The starting design is a 68-residue minibinder that lays its first helix across the TfoX N-terminal domain-containing protein from Hoeflea, with its second helix touching alongside. The target sequence may represent just one domain of that protein. Every structure and binding outcome here is computed, and none is measured.

Target: MPADLAPRIRSLLADTPHIAEVRMFGGLCFTLNGHMLCADSHTGQLLLRLSAADHQAALGRPGVSPMVMRGRPMAGYLYVARSELAEDAALERWIAMAVAHVSALPPKKSRKKAAAAG

Starting design: MTREERLKQRLNELYEGHDLFRGFFRESEKQAGASDREVAEEGRPYDIYFRRRIARTKAQLRAVRAAQ

Here is the predicted structure of the unmutated complex.
């Protein structure tokens, strides 16, 4: 199994403008226009932010589970097991779904105080 | 990379990570029906976690700069 998703994701996003990388709790999160796009967790899963339609359609596929935070499923966020991402085409399809959703989100507003501090 | 440059990078990562986490946490709590007050109260331990690490990193950066 490929040991690290981050270089692969970085390559897939090379031509996508406004991508940033943010380290959080031992994982690496990619943002698009300041919104969370996906994260390479150290626990062997890829976290993705998807549209409601894509999220619903993905449930039941092998290696897919809802993201759970503080004991609660978080709508629009799901994990894909690294074992399902060995082929570049599979990773590309998942990342494309996330990009399509996140690129359509409205610009972030009131939480930009941290960016102004940097 | 120098120690000063590494500490500056770590500080920026902490600020960016804190902001991203706060948005993520708020979204999670709002999906569960939390009020703005409840989001603030339940999120406070995480804010403390980030603030302590930021303060520690700033202190390390001050020490490196004072030794120059």
């Amino acid at each position: 199994m490929p040991a690290d998703l981050a270089p692969r994701i970085r390559s897939l996003l090379a031509d996508t403008p406004h991508i940033a990388e943010v380290r959080m709790f031992g994982g690496l999160c990619f943002t698009l226009n300041g919104h969370m796009l996906c994260a390479d967790s150290h626990t062997g899963q890829l976290l993705l932010r998807l549209s409601a339609a894509d999220h619903q359609a993905a449930l039941g596929r092998p290696g897919v589970s809802p993201m759970v935070m503080r004991g609660r499923p978080m709508a629009g966020y799901l994990y894909v097991a690294r074992s399902e991402l060995a082929e570049d085409a599979a990773l590309e399809r998942w990342i494309a779904m996330a990009v399509a959703h996140v690129s359509a989100l409205p610009p972030k507003k009131s939480r930009k105080k941290a960016a102004a501090a940097g | 990379m120098t120690r000063e440059e590494r500490l500056k990078q770590r500080l920026n990562e902490l600020y960016e990570g804190h902001d991203l986490f706060r948005g993520f946490f708020r979204e999670s709590e709002k999906q569960a029906g939390a009020s703005d007050r409840e989001v603030a109260e339940e999120g406070r331990p995480y804010d403390i976690y980030f603030r302590r690490r930021i303060a520690r990193t700033k202190a390390q950066l001050r020490a490196v700069r004072a030794a120059q």

The binder's first helix sets Leu20, Phe21, Phe24 and Phe25 against a methionine-rich surface, while its Glu13, Glu27 and Glu29 pair with target arginines. From the second helix, Tyr49 and Phe50 meet the target's Phe25. Each candidate is built on the best design so far, called the working design, and compared with it.

True or false: Glu27Trp strengthens predicted binding. False; it gets weaker. The binder's Glu27, on the first helix, forms a salt bridge with target Arg49, hydrogen-bonds to Tyr77 and lies against Met74. With tryptophan there, no reliable placement of the binder emerges. Trading a charge partner for a bulky neutral ring is a plausible cause.

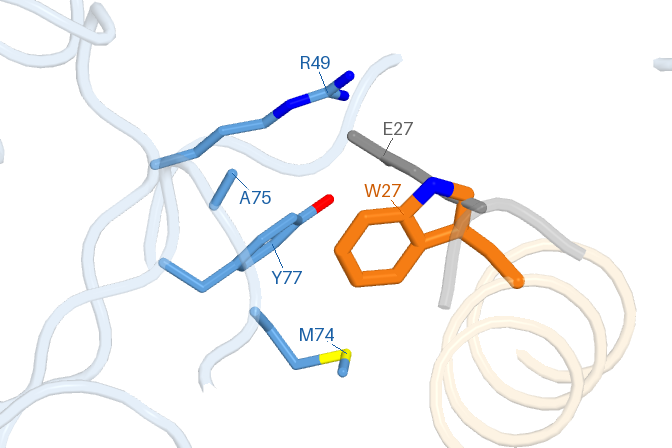
Glu27Trp near target Arg49, Met74 and Tyr77, with the old side chain gray, the new one orange and target residues blue. Here and below, any dashes link polar atoms that lie close in one sampled model; the text goes by what most predictions agree on, which may be fewer bonds.

Is Leu20Lys + Phe24Arg an upgrade on the working design? No, it is a predicted downgrade. The binder's Leu20 nestles among target Val22, Met24, Cys29, Thr31 and Met36, and its Phe24 covers Met36, Met67, Met69, Met74 and Tyr77. The candidate's position on the target is uncertain. Burying charges in such an oily patch is probably costly, though either change could be responsible.

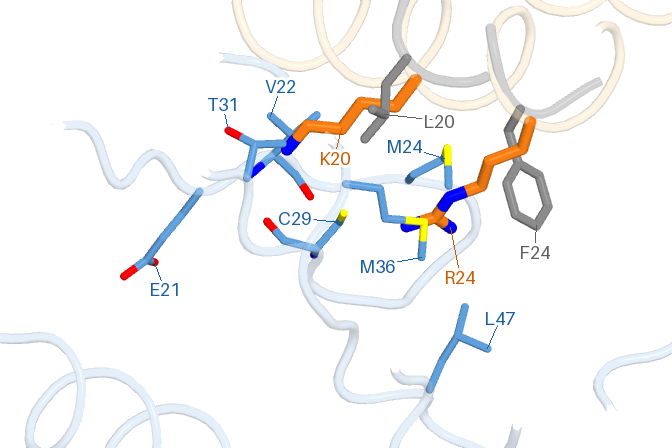
Leu20Lys + Phe24Arg overlaid on the earlier pose, near target Val22, Met24, Cys29 and Met36.

Would Phe24Met count as an affinity-maturing change? Yes, predicted affinity rises greatly. The new methionine keeps the ring's contacts with target Met36, Met74 and Tyr77, gives up Met67 and Met69, and reaches the target's own Met24. The binder shifts: its Ser28 hydrogen-bonds to the backbone of target Ala75, its Phe25 moves from Met69 to Met74, and its Glu27 leaves Met74 and Tyr77. A flexible hydrophobic chain may let the helix settle better than a rigid ring does. This candidate becomes the working design.

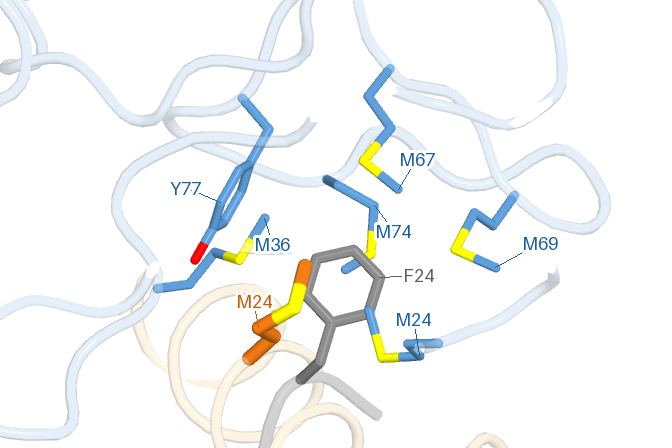
Phe24Met among target Met24, Met36, Met67, Met69, Met74 and Tyr77.

Judge Glu13Asp + Phe50Met: does predicted binding drop? Yes, steeply. The shorter Asp13 still touches target Arg23 and even forms a salt bridge with it. On the second helix, however, Met50 loses the hold that phenylalanine has on target Phe25, and the binder's Tyr46 leaves Arg70. The missing ring is a reasonable suspect, but the two changes are not separated.

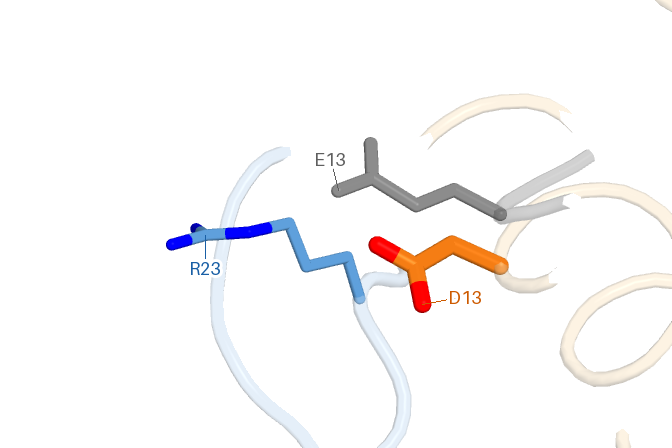
Glu13Asp beside target Arg23.

True or false: Glu27Ile tightens binding in the model. False; it becomes much weaker. Isoleucine rests against target Met74 and Tyr77 but cannot keep the salt bridge to Arg49. The pose shifts, and the binder's Met24 and Phe25 both come off Met74. Extra hydrophobic contact here seems a poor substitute for the charge pair.

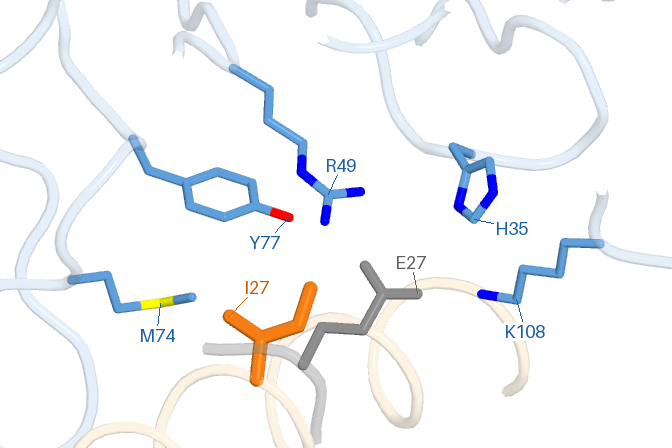
Glu27Ile near target Arg49, Met74 and Tyr77.

Does Glu13Lys + Tyr49Asn upgrade the working design? No, the prediction is a severe downgrade, with no dependable pose. The binder's Glu13 lies against target Arg23, which could repel a lysine. Its Tyr49 touches target Phe25, which a small polar asparagine would cover poorly. Either effect, or both, could be at work.

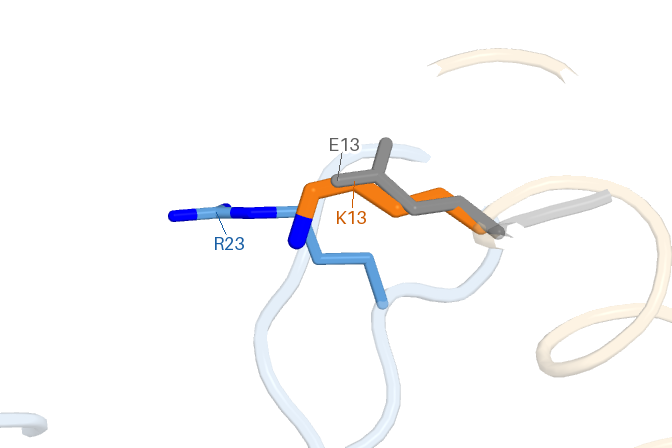
Glu13Lys overlaid on the earlier pose, beside target Arg23.

Would Phe50Trp mature affinity? No, it is predicted to erode affinity badly. The larger ring keeps target Phe25 and adds target Met24. Elsewhere, the binder's Met24 and Phe25 lose Met74, and its Glu42 trades contact with Arg72 for a salt bridge to Arg70. The added bulk may disturb the seating of the first helix.

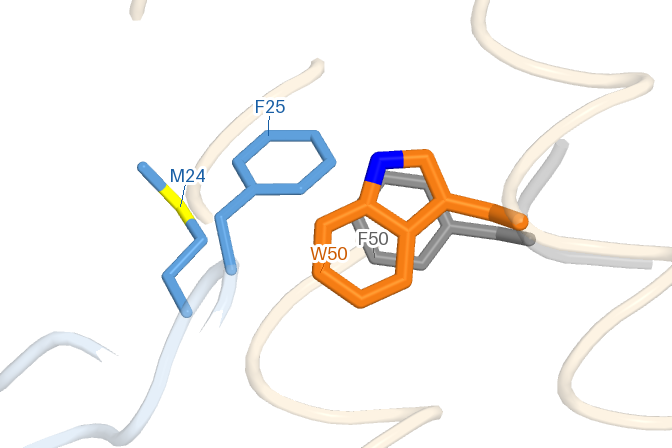
Phe50Trp against target Met24 and Phe25.

Consider Glu27Gln + Tyr46Lys: does computed binding fall? Yes, a long way. Gln27 touches target Met74 and hydrogen-bonds to the backbone of Ala75, but has no charge to offer Arg49. On the second helix, Lys46 abandons tyrosine's contacts with target Met69 and Arg70. The binder shifts, and its Leu20, Phe21 and Met24 shed some packing. The lost salt bridge fits the earlier results at position 27, although the lysine may share the blame.

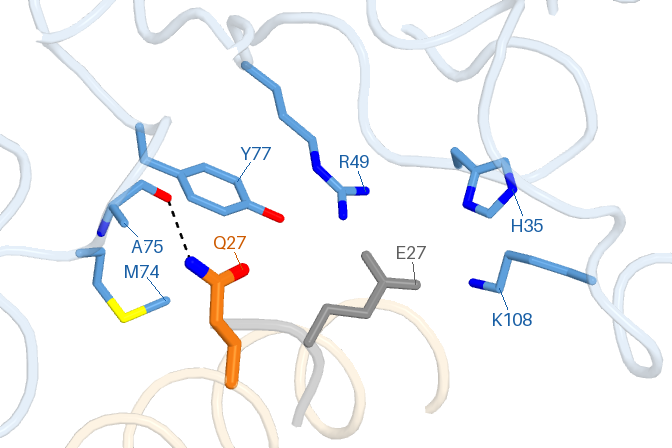
Glu27Gln near target Arg49, Met74 and Ala75.

True or false: Gln31Met strengthens predicted binding. False; it is essentially unchanged. The binder's Gln31, late in the first helix, touches Ala75 in a target loop. Methionine extends that contact to Gly76, and the binder's Ser28 picks up Tyr77. Such small loop residues probably offer little surface to bury. The working design keeps its glutamine.

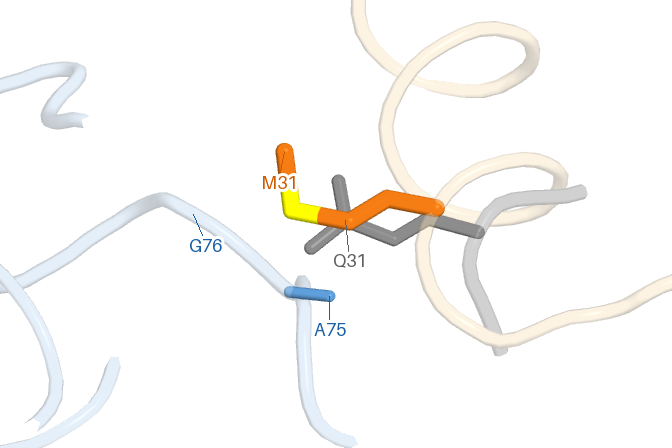
Gln31Met beside target Ala75 and Gly76.

Is Gln31Asn an upgrade? No, the model makes it a sideways move, and it is set aside. The shorter amide no longer holds target Ala75, and the binder's Met24 loses Met74. Position 31 thus appears to contribute little, and losing that Met74 contact need not be harmful in itself.

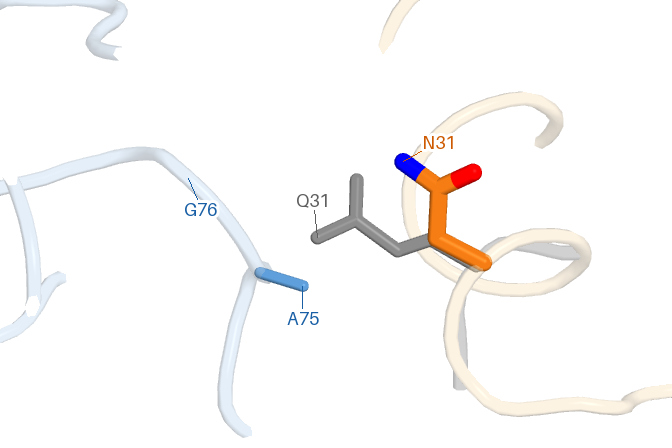
Gln31Asn beside target Ala75 and Gly76.

Would Glu29Gln + Ala32Asn be considered affinity-maturing? Yes, predicted affinity improves. The binder's Glu29 has a salt bridge with target Arg72, while its Ala32 has no lasting contact. Gln29 hydrogen-bonds to Arg72 instead, and both new amides hydrogen-bond to the backbone of target Pro73. The binder's Ser28 also gains Tyr77. Amides can donate hydrogen bonds to a backbone carbonyl, which glutamate and alanine side chains cannot, and this may explain the gain. The credit belongs to the pair, and both changes join Phe24Met in the working design.

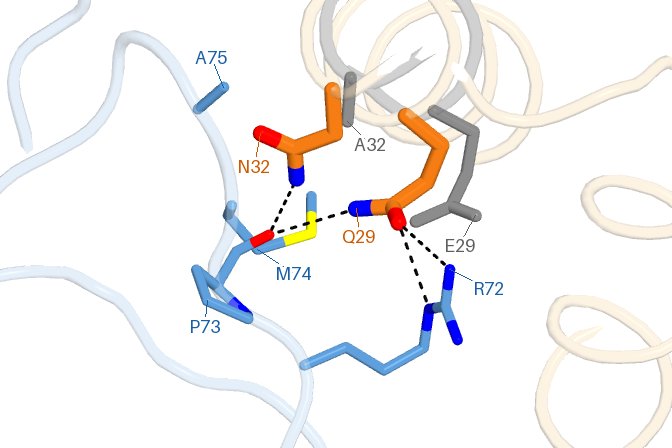
Glu29Gln + Ala32Asn along target Arg72, Pro73, Met74 and Ala75.

Judge Glu16Trp: does binding drop in the prediction? Yes, sharply. The binder's Glu16, on the first helix, only grazes target Glu21 and Val22, whereas tryptophan presses against Val22 and Lys113. These contacts do not explain the loss.

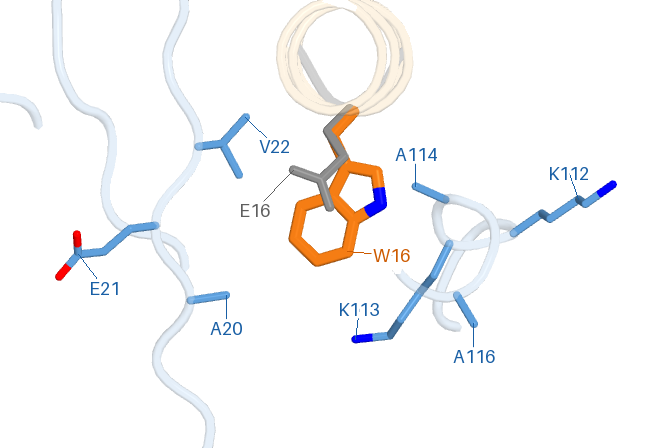
Glu16Trp near target Glu21, Val22 and Lys113.

True or false: Leu20Phe improves modelled binding. False; it gets far weaker. Like leucine, the ring touches target Val22, Thr31 and Met36, but it loses Cys29 and spreads to Met24 and His35. The binder's Met24 also parts from Met74. The site seems to suit a compact branched side chain better than a broad flat one.

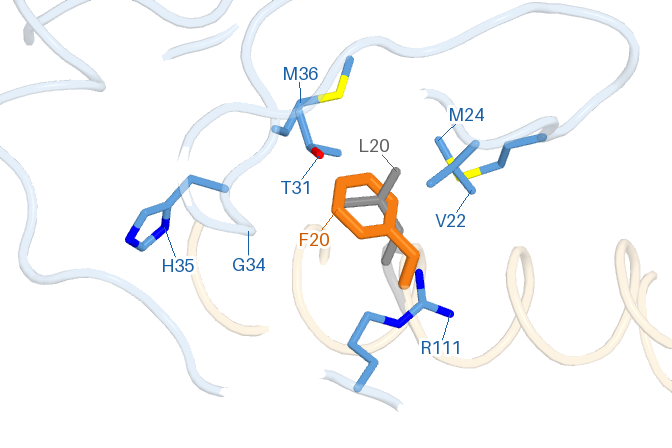
Leu20Phe among target Val22, Met24, Thr31, His35 and Met36.

Is Tyr15Ser + Phe50Trp a step up from the working design? No, it is a predicted step down. Neither tyrosine nor serine at binder position 15 keeps contact with the target. Trp50 again touches target Met24 and Phe25, while the binder's Gln29 loses its hydrogen bond to Arg72. Since tryptophan alone fares badly in the earlier working design, it is the likelier cause.

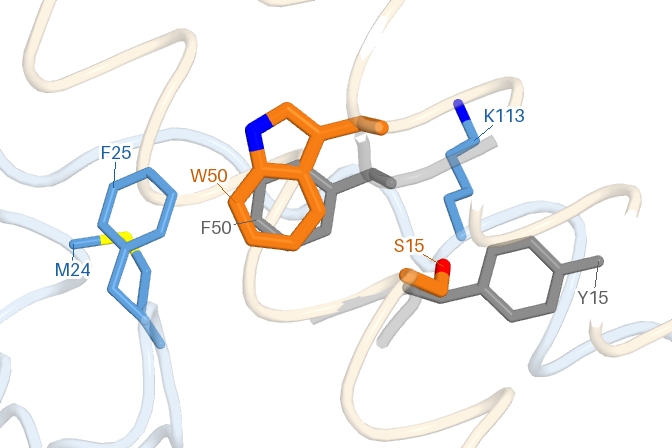
Tyr15Ser + Phe50Trp with target Met24, Phe25 and Lys113.

Would Asp19Thr mature affinity? No, computed affinity stays about flat, so aspartate remains. The binder's Asp19, on the first helix, touches Arg111 near the end of the target chain, and threonine lets that contact go. A contact with this probably mobile tail seems to be worth little.

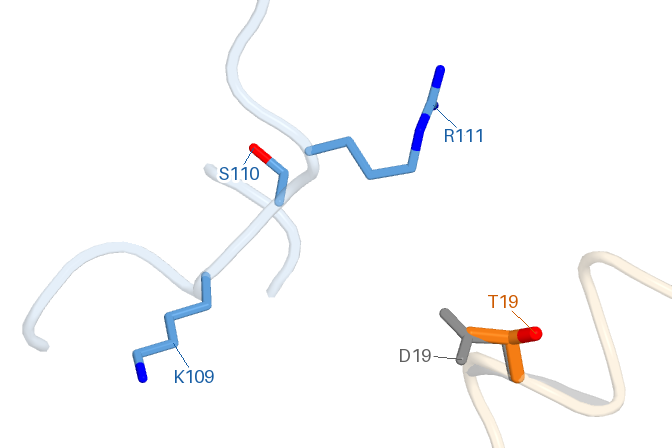
Asp19Thr near target Lys109, Ser110 and Arg111.

Take Phe21Tyr: does predicted binding drop? Yes, heavily. The binder's Phe21 sits among target Met24, Phe25 and Met69. Tyrosine keeps the latter two but loses target Met24, and the binder's own Met24 loses Met74. The only addition is a hydroxyl, which may be hard to fit into these nonpolar surroundings without a hydrogen-bond partner.

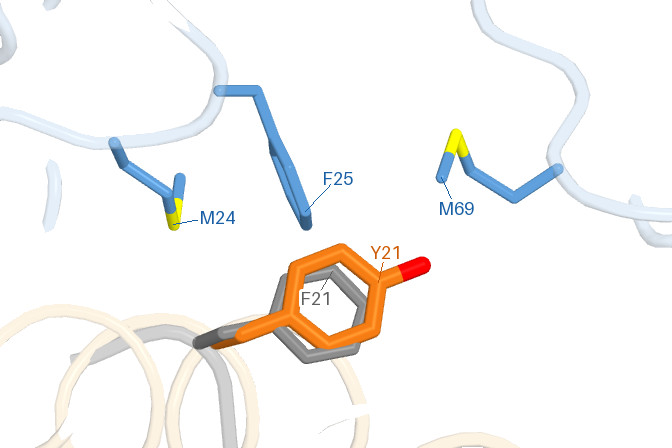
Phe21Tyr among target Met24, Phe25 and Met69.

True or false: Tyr46Phe + Phe50Leu strengthens binding in the model. False; it weakens greatly. Phe46 preserves tyrosine's contacts with target Met69 and Arg70, but Leu50 only brushes target Phe25, and the binder's Phe21 loses target Met24. This points toward the missing ring at position 50, without excluding a role for the lost hydroxyl at 46.

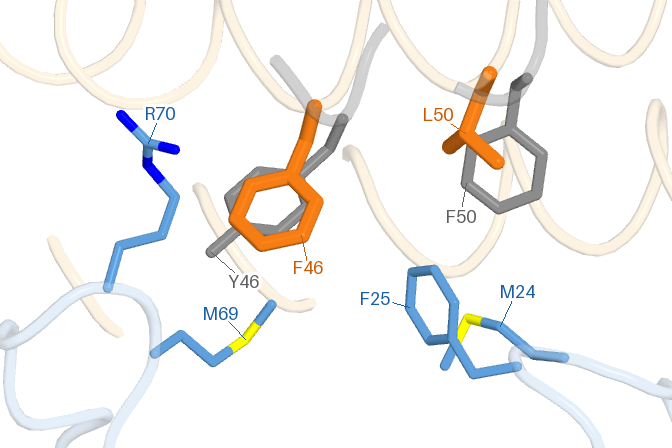
Tyr46Phe + Phe50Leu near target Met24, Phe25, Met69 and Arg70.

Is Glu27Arg + Tyr49Phe an upgrade? No, it is predicted to be a major downgrade. In the working design, Glu27 forms salt bridges with target Arg49 and Lys108. Arginine gives these up and brings its positive charge close to Arg49. The binder's Phe49 still meets target Phe25, so the charge reversal is the more probable cause, though it is not tested alone.

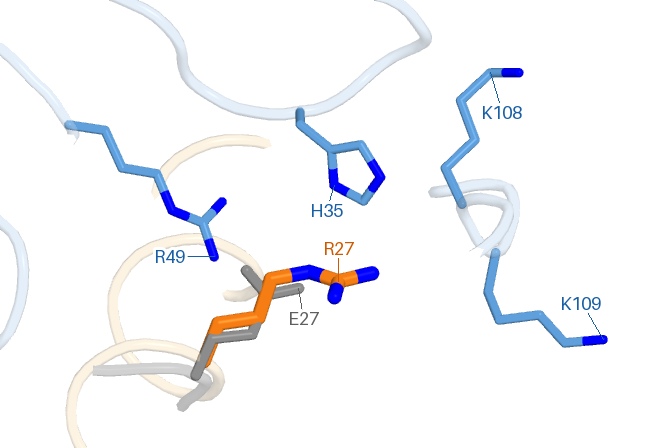
Glu27Arg near target His35, Arg49, Lys108 and Lys109.

Would Phe25Thr count as affinity-maturing? No, predicted affinity declines. Threonine still touches target Met74, as the binder's Phe25 does. Yet the neighboring binder Met24 loses Met67 and Met74, and Gln29 loses its hydrogen bond to Arg72. The large ring may help hold this stretch of helix in place.

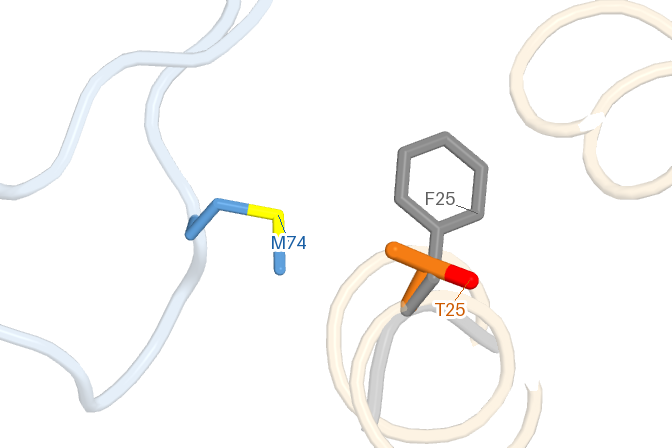
Phe25Thr beside target Met74.

The best design overall carries Phe24Met + Glu29Gln + Ala32Asn. Its interface is modelled with confidence, and it is predicted to bind far better than the starting design.

Final design: MTREERLKQRLNELYEGHDLFRGMFRESQKQNGASDREVAEEGRPYDIYFRRRIARTKAQLRAVRAAQ

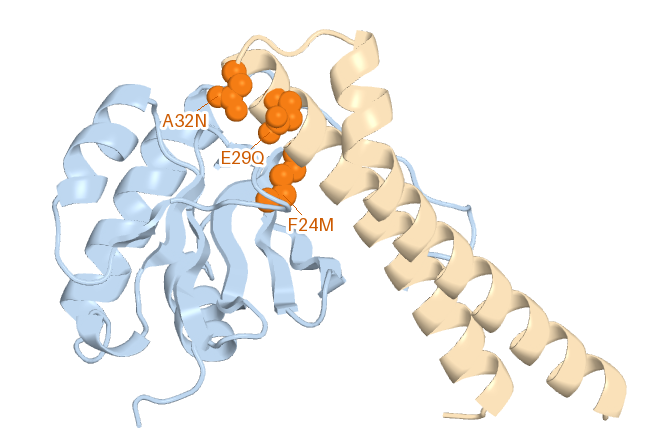
The final complex, with the target pale blue, the binder pale orange and the side chains that differ from the start as orange spheres.

The predictions favor a closely fitted hydrophobic center on the binder's first helix: leucine at 20 against target Val22, Cys29 and Met36, phenylalanine at 21 against Met24, Phe25 and Met69, flexible methionine at 24 against Met36, Met67, Met74 and Tyr77, and phenylalanine at 25 against Met74. On the second helix they favor phenylalanine at 50, facing target Phe25. The binder's Tyr46 and Tyr49 also line the interface, but neither is tested alone.

Around that center, the models prefer glutamate at binder position 27 for target Arg49 and Lys108, and the amide pair Gln29 and Asn32 for the Arg72 and Pro73 loop, with the binder's Ser28 bonding to the Ala75 backbone. Positions 19 and 31 tolerate the changes tried. The predictions argue against removing the negative charge at 27, putting charges or an extra hydroxyl into the center, shrinking 25, and adding bulky rings at 16, 20 or 50, even when those rings touch more of the target.